# Shaping a minibinder against an EthD domain surface

How does a small protein hold a surface where shallow nonpolar patches alternate with charged side chains and proline-rich loops? That is the problem posed by this site on an EthD domain-containing protein from Hyphomicrobiales. Covering its nonpolar parts also takes water away from nearby polar groups, which then need new partners.

Target sequence: MIKITYTVFPRVDLDYRTAMRLWMEDHGALVVRHAESLRLVRYVQTPRGVFAAVEAAMARSRSIDPPHPLGLAELYWNSREELDFSFTDPVARNAYRELLEDEKRFAEWKLSSPWIGEERVVIGAEAR

Starting minibinder, 63 residues: VKLTPEEEAELERLEDELHAFYIRQNKREADRKSNPSVDVGGAEERDAIAEKFIEFKERVRRR

A model of the two together, with the target as the first chain:
């Protein structure tokens, strides 16, 4: 399967818990509502947990001060052709427009990083 | 391990402090993209907050 991976950052003028709720609950429901028209087959949100000590240690080990996302969104399609359909079909494009407008409520686009790839399963069972 | 109501309240305050730090750090990083001379920093504050979580977990473990 091919996926869009999207590291979601909260707006810097918005309370973190509020941004998390808008992303997880409201935006998540909107994605579910449009999943059929987008031909999405899997949608995963990984909200950032509270692991302050471990994450501080990871940052120290690498000498970094990274910005702090809400979490990771992963959108899956069965094939490159299905993903391409989602970007060309008028109904699917309208779904993306609605999703993009909803992102303005909570997302700091200046910090966010979307990218596309296929999972290479090294350990574990491969999704079909 | 189950937390007491007082421990749950303390954890929530620590999480709020952490989340507030996330927003401050992100604001500095966003400002740096508009003005490269902005100093982001934050490692000292990050580590101070992380230490509070370590101390909290150790107190819960010892009771």
């Amino acid at each position: 399967m091919i996926k869009i991976t999207y590291t979601v950052f909260p707006r810097v003028d918005l309370d973190y818990r509020t941004a998390m709720r808008l992303w997880m609950e409201d935006h998540g429901a909107l994605v579910v509502r449009h999943a059929e028209s987008l031909r999405l087959v899997r949608y995963v949100q990984t909200p950032r947990g509270v692991f302050a000590a471990v994450e501080a240690a990871m940052a120290r080990s690498r000498s970094i001060d990274p910005p702090h996302p809400l979490g990771l969104a992963e959108l899956y399609w069965n094939s490159r052709e299905e993903l391409d359909f989602s970007f060309t079909d008028p109904v699917a494009r309208n779904a993306y427009r609605e999703l993009l407008e909803d992102e303005k409520r909570f997302a700091e686009w200046k910090l966010s990083s979307p990218w596309i790839g296929e999972e290479r399963v090294v350990i574990g069972a491969e999704a079909r | 391990v189950k937390l007491t109501p007082e421990e749950e309240a303390e954890l929530e305050r620590l999480e709020d402090e952490l989340h507030a730090f996330y927003i401050r750090q992100n604001k500095r990083e966003a400002d740096r993209k508009s003005n490269p001379s902005v100093d982001v920093g934050g490692a000292e504050e990050r580590d101070a907050i992380a230490e509070k979580f370590i101390e909290f977990k150790e107190r819960v473990r010892r009771r």

Every structure and every effect described here is a computed prediction, with nothing measured at the bench.

The binder meets the target with two helices joined by a loop. Each design makes one change to the parent sequence, meaning the best sequence found up to that point.

## Helix 1 and the connecting loop, along target residues 65 to 68

The first design is Asn26Pro. In helix 1, binder Asn26 hydrogen-bonds to the backbone of target His68 and rests against His68 and Leu111. Predicted affinity decreases sharply, and the starting sequence remains the parent. The binder can no longer be placed reliably on the target. Proline lacks both the side-chain amide and the backbone NH, so it probably removes an anchor and distorts the helix at once.

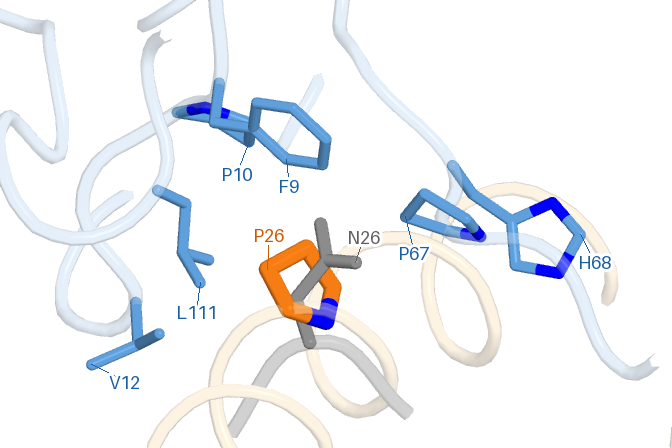
Asn26Pro, with the old side chain gray, the new one orange, and target residues, including His68 and Leu111, blue. These views use one predicted model apiece and draw its polar contacts as dashes; the discussion ignores those that don't recur across predictions.

Gly41Ser alters a binder loop residue that only grazes target Asp65. This design is expected to be a stronger binder and becomes the parent sequence. Ser41 itself makes no closer contact, but the backbone of neighboring Gly42 now hydrogen-bonds to Asp65. Binder Asn26 also reaches target Phe9, while binder Lys33 and Ser34 lose their contacts around target Lys110 and Leu111. Serine is less flexible than glycine and may favor a loop shape that presents its backbone to the aspartate.

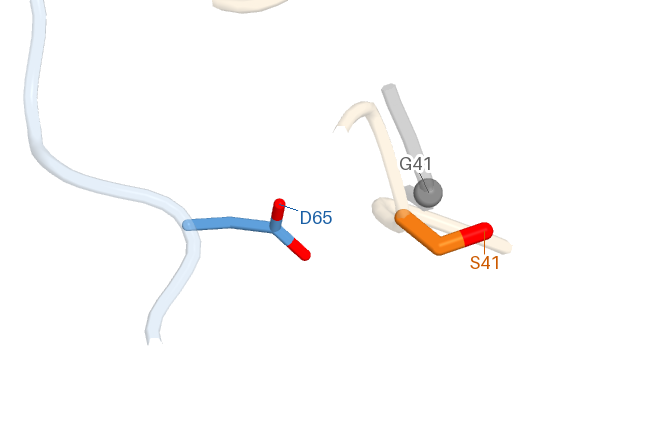
Gly41Ser beside target Asp65.

Gln25Thr shortens a helix 1 side chain that lies against target His68. Predicted affinity is much lower, and the change is dropped. Thr25 still meets His68, while binder Asn26 loses target Phe9 and binder Glu29 gains target Leu111. These small shifts hardly explain so large a loss, although threonine's short reach and its branching next to the backbone may suit this helix poorly.

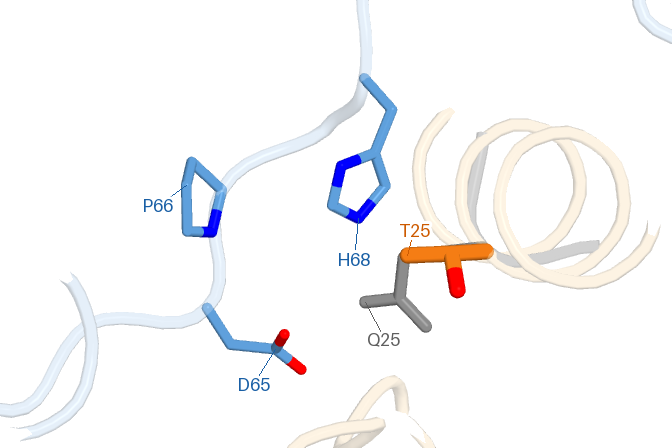
Gln25Thr with target Asp65, Pro66 and His68.

## Helix 2 and the alanine patch

Ala50Asp puts a charge on binder helix 2, where Ala50 lightly brushes target Ala52, Ala53 and Ala56. The result is expected to be a much weaker binder, so alanine stays. Asp50 only skims Ala52 and Ala56, and the backbone hydrogen bonds from binder Gly42 and Ala43 to target Asp65 disappear. A new salt bridge between binder Glu12 and target Arg17 does not make up the loss. The target's methyl groups offer a carboxylate no partner, which may push helix 2 out of position.

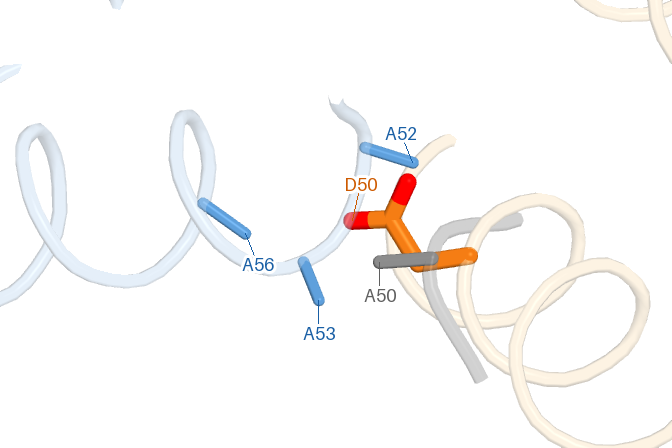
Ala50Asp opposite target Ala52, Ala53 and Ala56.

## The middle of helix 1

Asn26Met replaces the binder amide that bonds to the target His68 backbone and, in this parent, touches Phe9, His68 and Leu111. Predicted affinity decreases, and Asn26 is retained. Methionine keeps those neighbors and adds target Pro10 and Val12, but the hydrogen bond is gone. Together with the proline result, this suggests that a well-placed amide is worth more here than wider nonpolar contact.

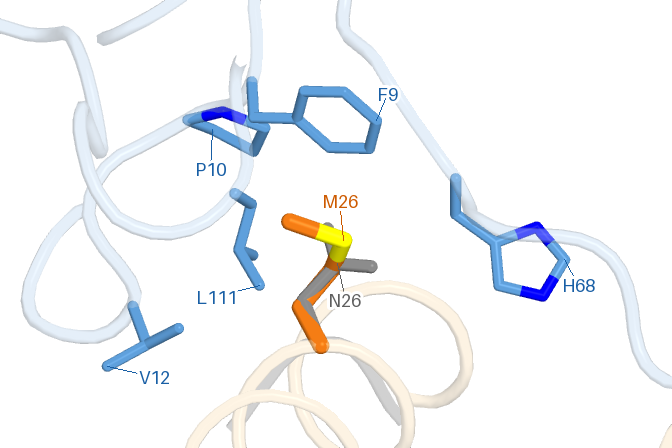
Asn26Met among target Phe9, Pro10, Val12, His68 and Leu111.

Phe21Asn exchanges a binder ring that leans on target His68 for a small polar group. Predicted affinity is lower, and the parent sequence stands. Asn21 has no lasting contact with the target, although binder Glu29 and Lys33 pick up target Leu111. The phenyl ring probably supplies a broad surface for the histidine that asparagine is too short to replace.

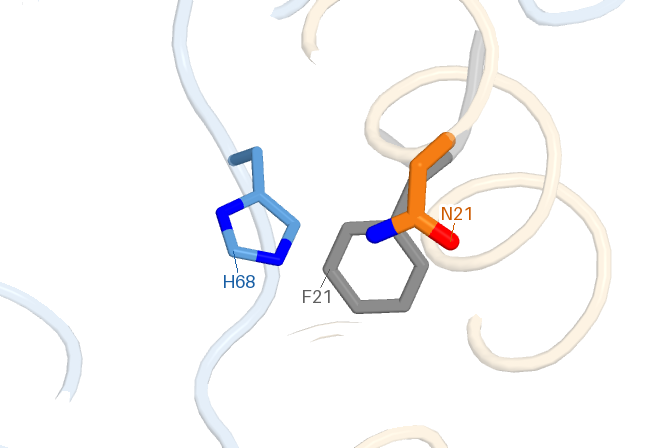
Phe21Asn next to target His68.

His19Tyr enlarges a binder ring that sits against target Tyr16. Predicted affinity increases, and Tyr19 joins Ser41 in the parent sequence. The tyrosine keeps Tyr16 and extends to target Arg17 and Val50. Its longer ring plausibly covers more of the surface between these residues, and aromatic rings generally pair well with arginine.

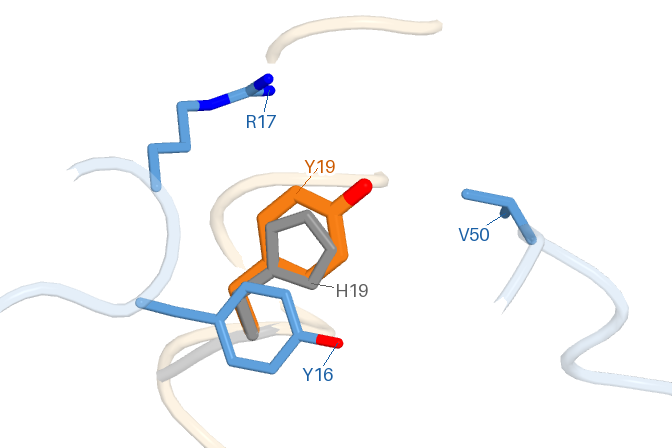
His19Tyr with target Tyr16, Arg17 and Val50.

## The connecting loop and its flanking helical turns

Val40Met lengthens a binder loop residue that has only marginal contact with target Asp65. Predicted affinity decreases steeply, and valine is kept. Met40 engages the target no better. Binder Gln25 gains hydrogen bonds to Asp65, but the binder Ala43 backbone loses its own. One reading is that the branched valine helps shape the loop, and flexible methionine lets it rearrange.

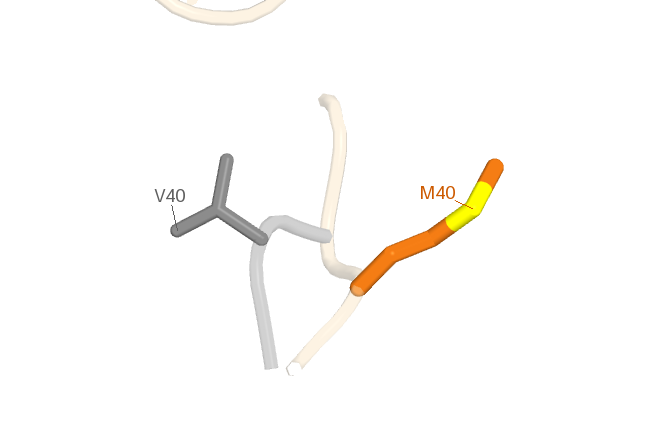
Val40Met, with no target residue near enough to be drawn.

Lys27Met removes the charge from a helix 1 side chain lying along target Val12. The design is expected to be a weaker binder and is set aside. Met27 still touches Val12, and binder Gln25 and Glu29 even gain interactions, so the contacts do not explain the loss. Lysine may simply be better suited to a partly exposed position.

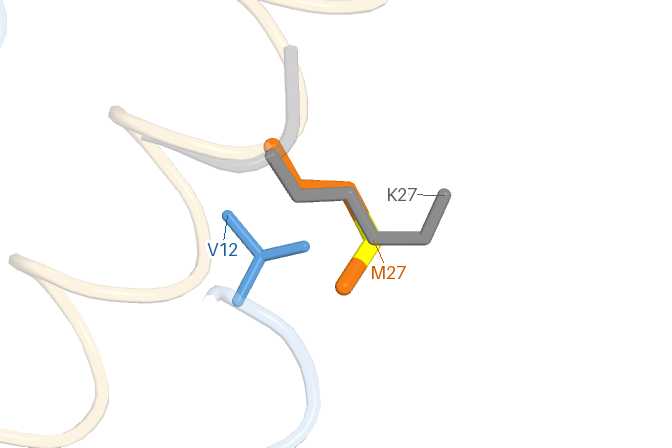
Lys27Met beside target Val12.

Ala43Arg adds a long, positive side chain near the start of helix 2, where binder Ala43 bonds through its backbone to target Asp65. Predicted affinity is essentially unchanged, and the parent keeps alanine. Arg43 makes the same backbone bond and forms no salt bridge, so its side chain appears to add little.

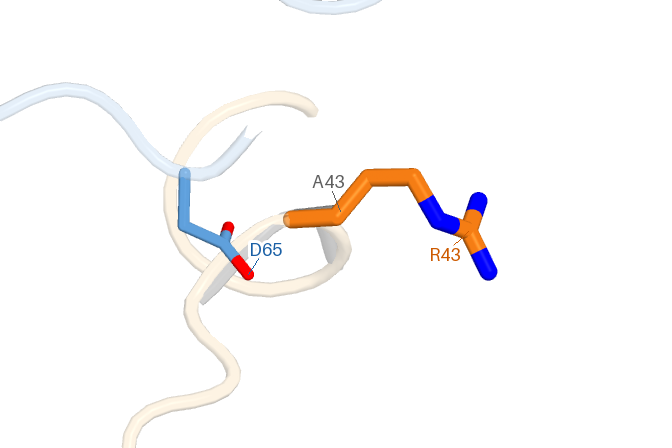
Ala43Arg near target Asp65.

Glu29His changes a helix 1 residue that is loosely in touch with target Asp65, Pro67 and Leu111. Predicted affinity is much higher, and this design becomes the parent sequence. His29 hydrogen-bonds to the Asp65 backbone and settles against target Pro66 and Pro67. Histidine seems to fit because it offers both a flat face for the prolines and a polar nitrogen for the backbone, and removing a negative charge near Asp65 may also help. Binder Gln25 bonds to the Asp65 backbone too, but that bond also appears with Val40Met and Lys27Met, so it is unlikely to explain the gain alone.

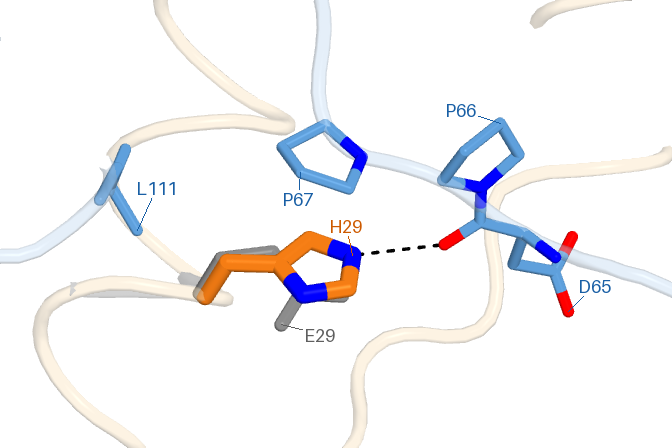
Glu29His with target Asp65, Pro66, Pro67 and Leu111.

Ala43Leu places a bulky nonpolar group on the binder residue whose backbone bonds to target Asp65. Predicted affinity is lower, so the change is not carried forward. Leu43 preserves the bond and adds contact with target Arg60. Since arginine is tolerated here in the earlier parent, size alone is an unlikely cause. Leucine may instead crowd Arg60 or shield its charge from water.

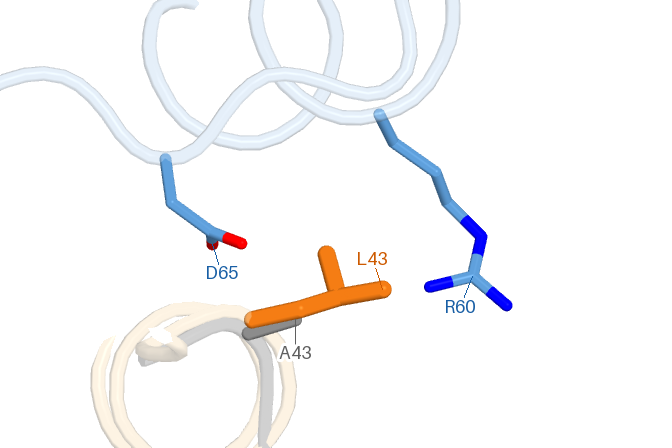
Ala43Leu with target Arg60 and Asp65.

## Early helix 1, facing target Arg17 and Val50

Leu18Val trims a binder side chain that rests on target Ala52. This is expected to give a weaker binder, and leucine remains. Val18 only just reaches target Val50 and Ala52, although binder Tyr19 picks up contact with Val50. Because alanine projects so little, the binder probably has to supply the length needed to close the gap.

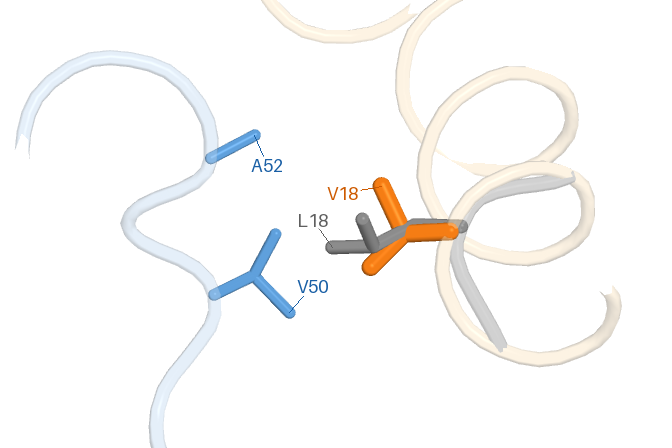
Leu18Val facing target Val50 and Ala52.

Glu15Asp shortens a binder acid that forms a salt bridge with target Arg17 and touches Val50. Predicted affinity stays about level, and the parent sequence is unchanged. Asp15 keeps Val50 but loses the salt bridge, while binder Tyr19 gains contact with Val50. Either this ion pair contributes little or the added packing offsets its loss.

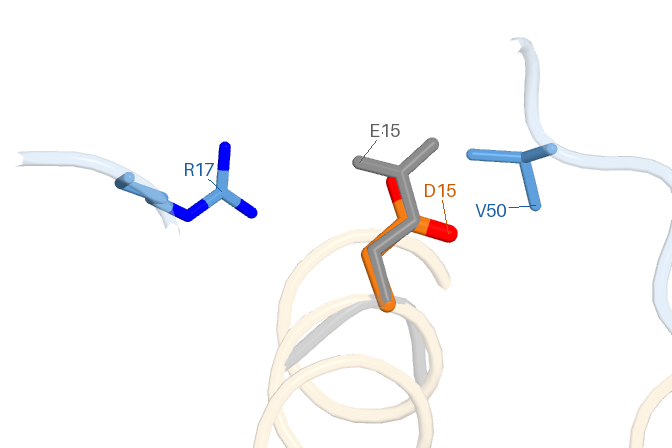
Glu15Asp with target Arg17 and Val50.

Glu12Ile makes a binder position nonpolar where the parent's glutamate has only glancing contact with target Arg17. Predicted affinity is about the same, and the change is not adopted. Ile12 is equally peripheral, which suggests that the position lies outside the working interface.

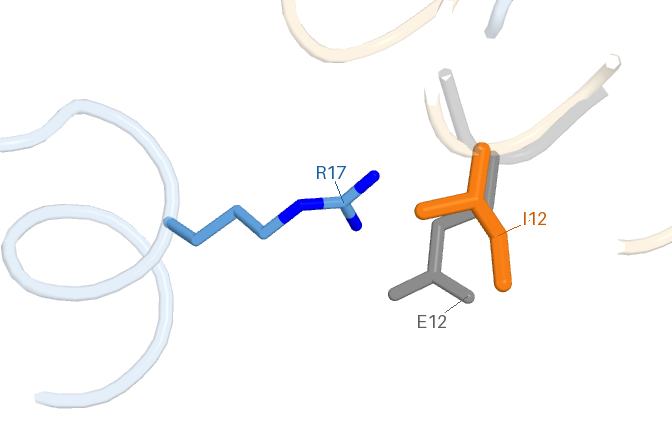
Glu12Ile near target Arg17.

## The proline pair and the flanks of the site

His29Asn swaps an amide for the binder ring that bonds to the target Asp65 backbone and covers Pro66 and Pro67. Predicted affinity decreases, so histidine stays. Asn29 retains only the Pro67 contact. Asparagine is also uncharged, so histidine's advantage over glutamate probably involves its reach and ring shape as well as any effect of charge.

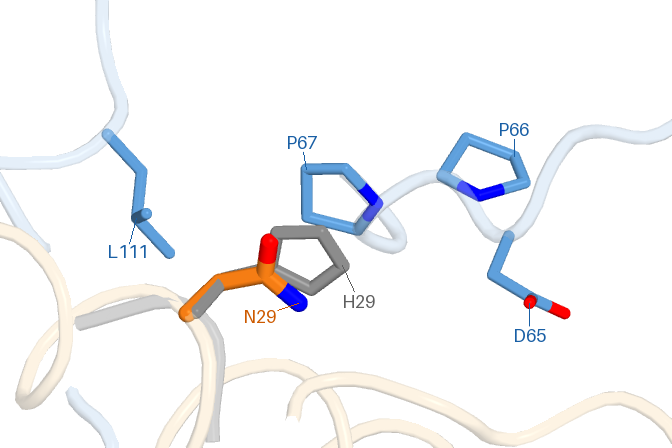
His29Asn with target Asp65, Pro66, Pro67 and Leu111.

Glu12Leu puts a helix-favoring nonpolar residue in place of the binder glutamate at the fringe of target Arg17. The design is expected to bind about as well as the parent sequence, which is retained. Leu12 scarcely meets Arg17, and its agreement with isoleucine supports the idea that this position matters little.

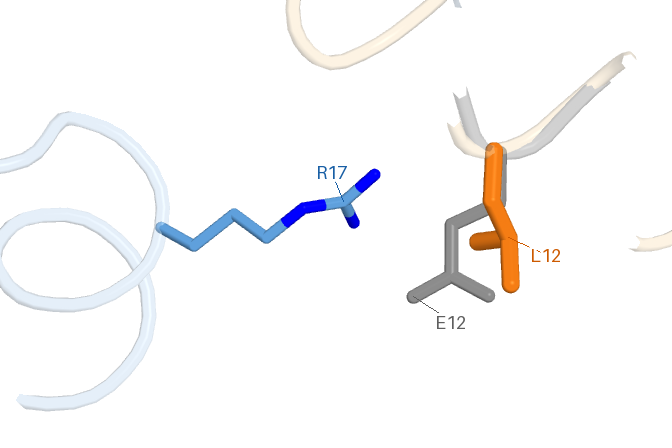
Glu12Leu near target Arg17.

Arg46Gly removes a helix 2 side chain that lies across target Ala56 and Ala59 and hydrogen-bonds to the Ile64 backbone, while sitting close to the like charge of target Arg60. Predicted affinity is lower, and arginine is kept. Gly46 makes no persistent target contact, although binder Ala50 now meets target Ala52 and Ala53. The lost packing and hydrogen bond apparently outweigh any relief from repulsion, and glycine may also loosen the helix.

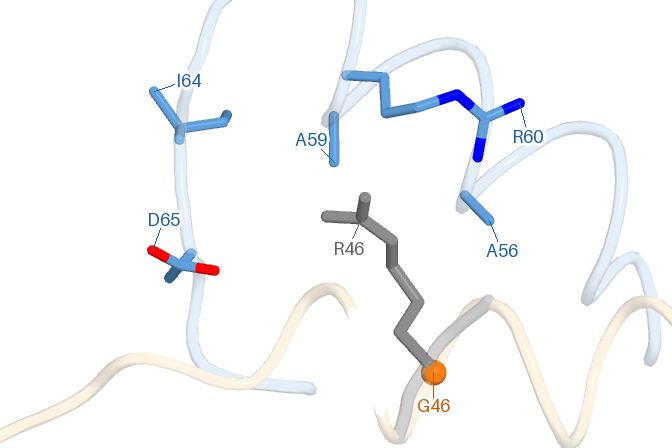
Arg46Gly with target Ala56, Ala59, Arg60, Ile64 and Asp65.

## The whole interface

The best design is Gly41Ser + His19Tyr + Glu29His, which is expected to be a much stronger binder than the starting sequence. Its interface is modelled with confidence.

Final sequence: VKLTPEEEAELERLEDELYAFYIRQNKRHADRKSNPSVDVSGAEERDAIAEKFIEFKERVRRR

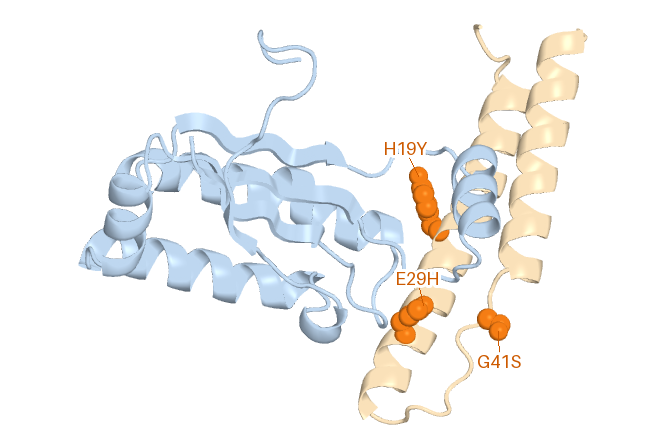
The final complex, with the target pale blue, the binder pale orange, and the side chains that differ from the start as orange spheres.

The predictions favor a binder that combines hydrogen bonds to the backbone of the target's Asp65 to His68 loop with close contact against its rings. On the binder, that means histidine at position 29, the amides of Gln25 and Asn26, and an aromatic ring at 21. Earlier in helix 1, they favor a large aromatic at 19 and leucine's reach at 18. Val40 and Ser41 appear to help present the binder backbone at 42 and 43 to target Asp65, while helix 2 does better with a long arginine at 46 and a small, neutral residue at 50.

Binder Tyr22, Ile23, Phe53 and Ile54 add packing, and Asp16 and Asp47 pair with target Arg17 and Arg60, but none of these is varied, so their importance is untested. Binder position 12 accepts nonpolar replacements, and position 15 a shorter acid, without predicted gain.

The predictions disfavor proline within helix 1, an acid facing the target's alanine patch, and shorter side chains at binder positions 18, 21, 25, 29 and 46. They also disfavor methionine at 26, 27 or 40 and leucine at 43, where predicted affinity falls even when the new side chain touches more of the target.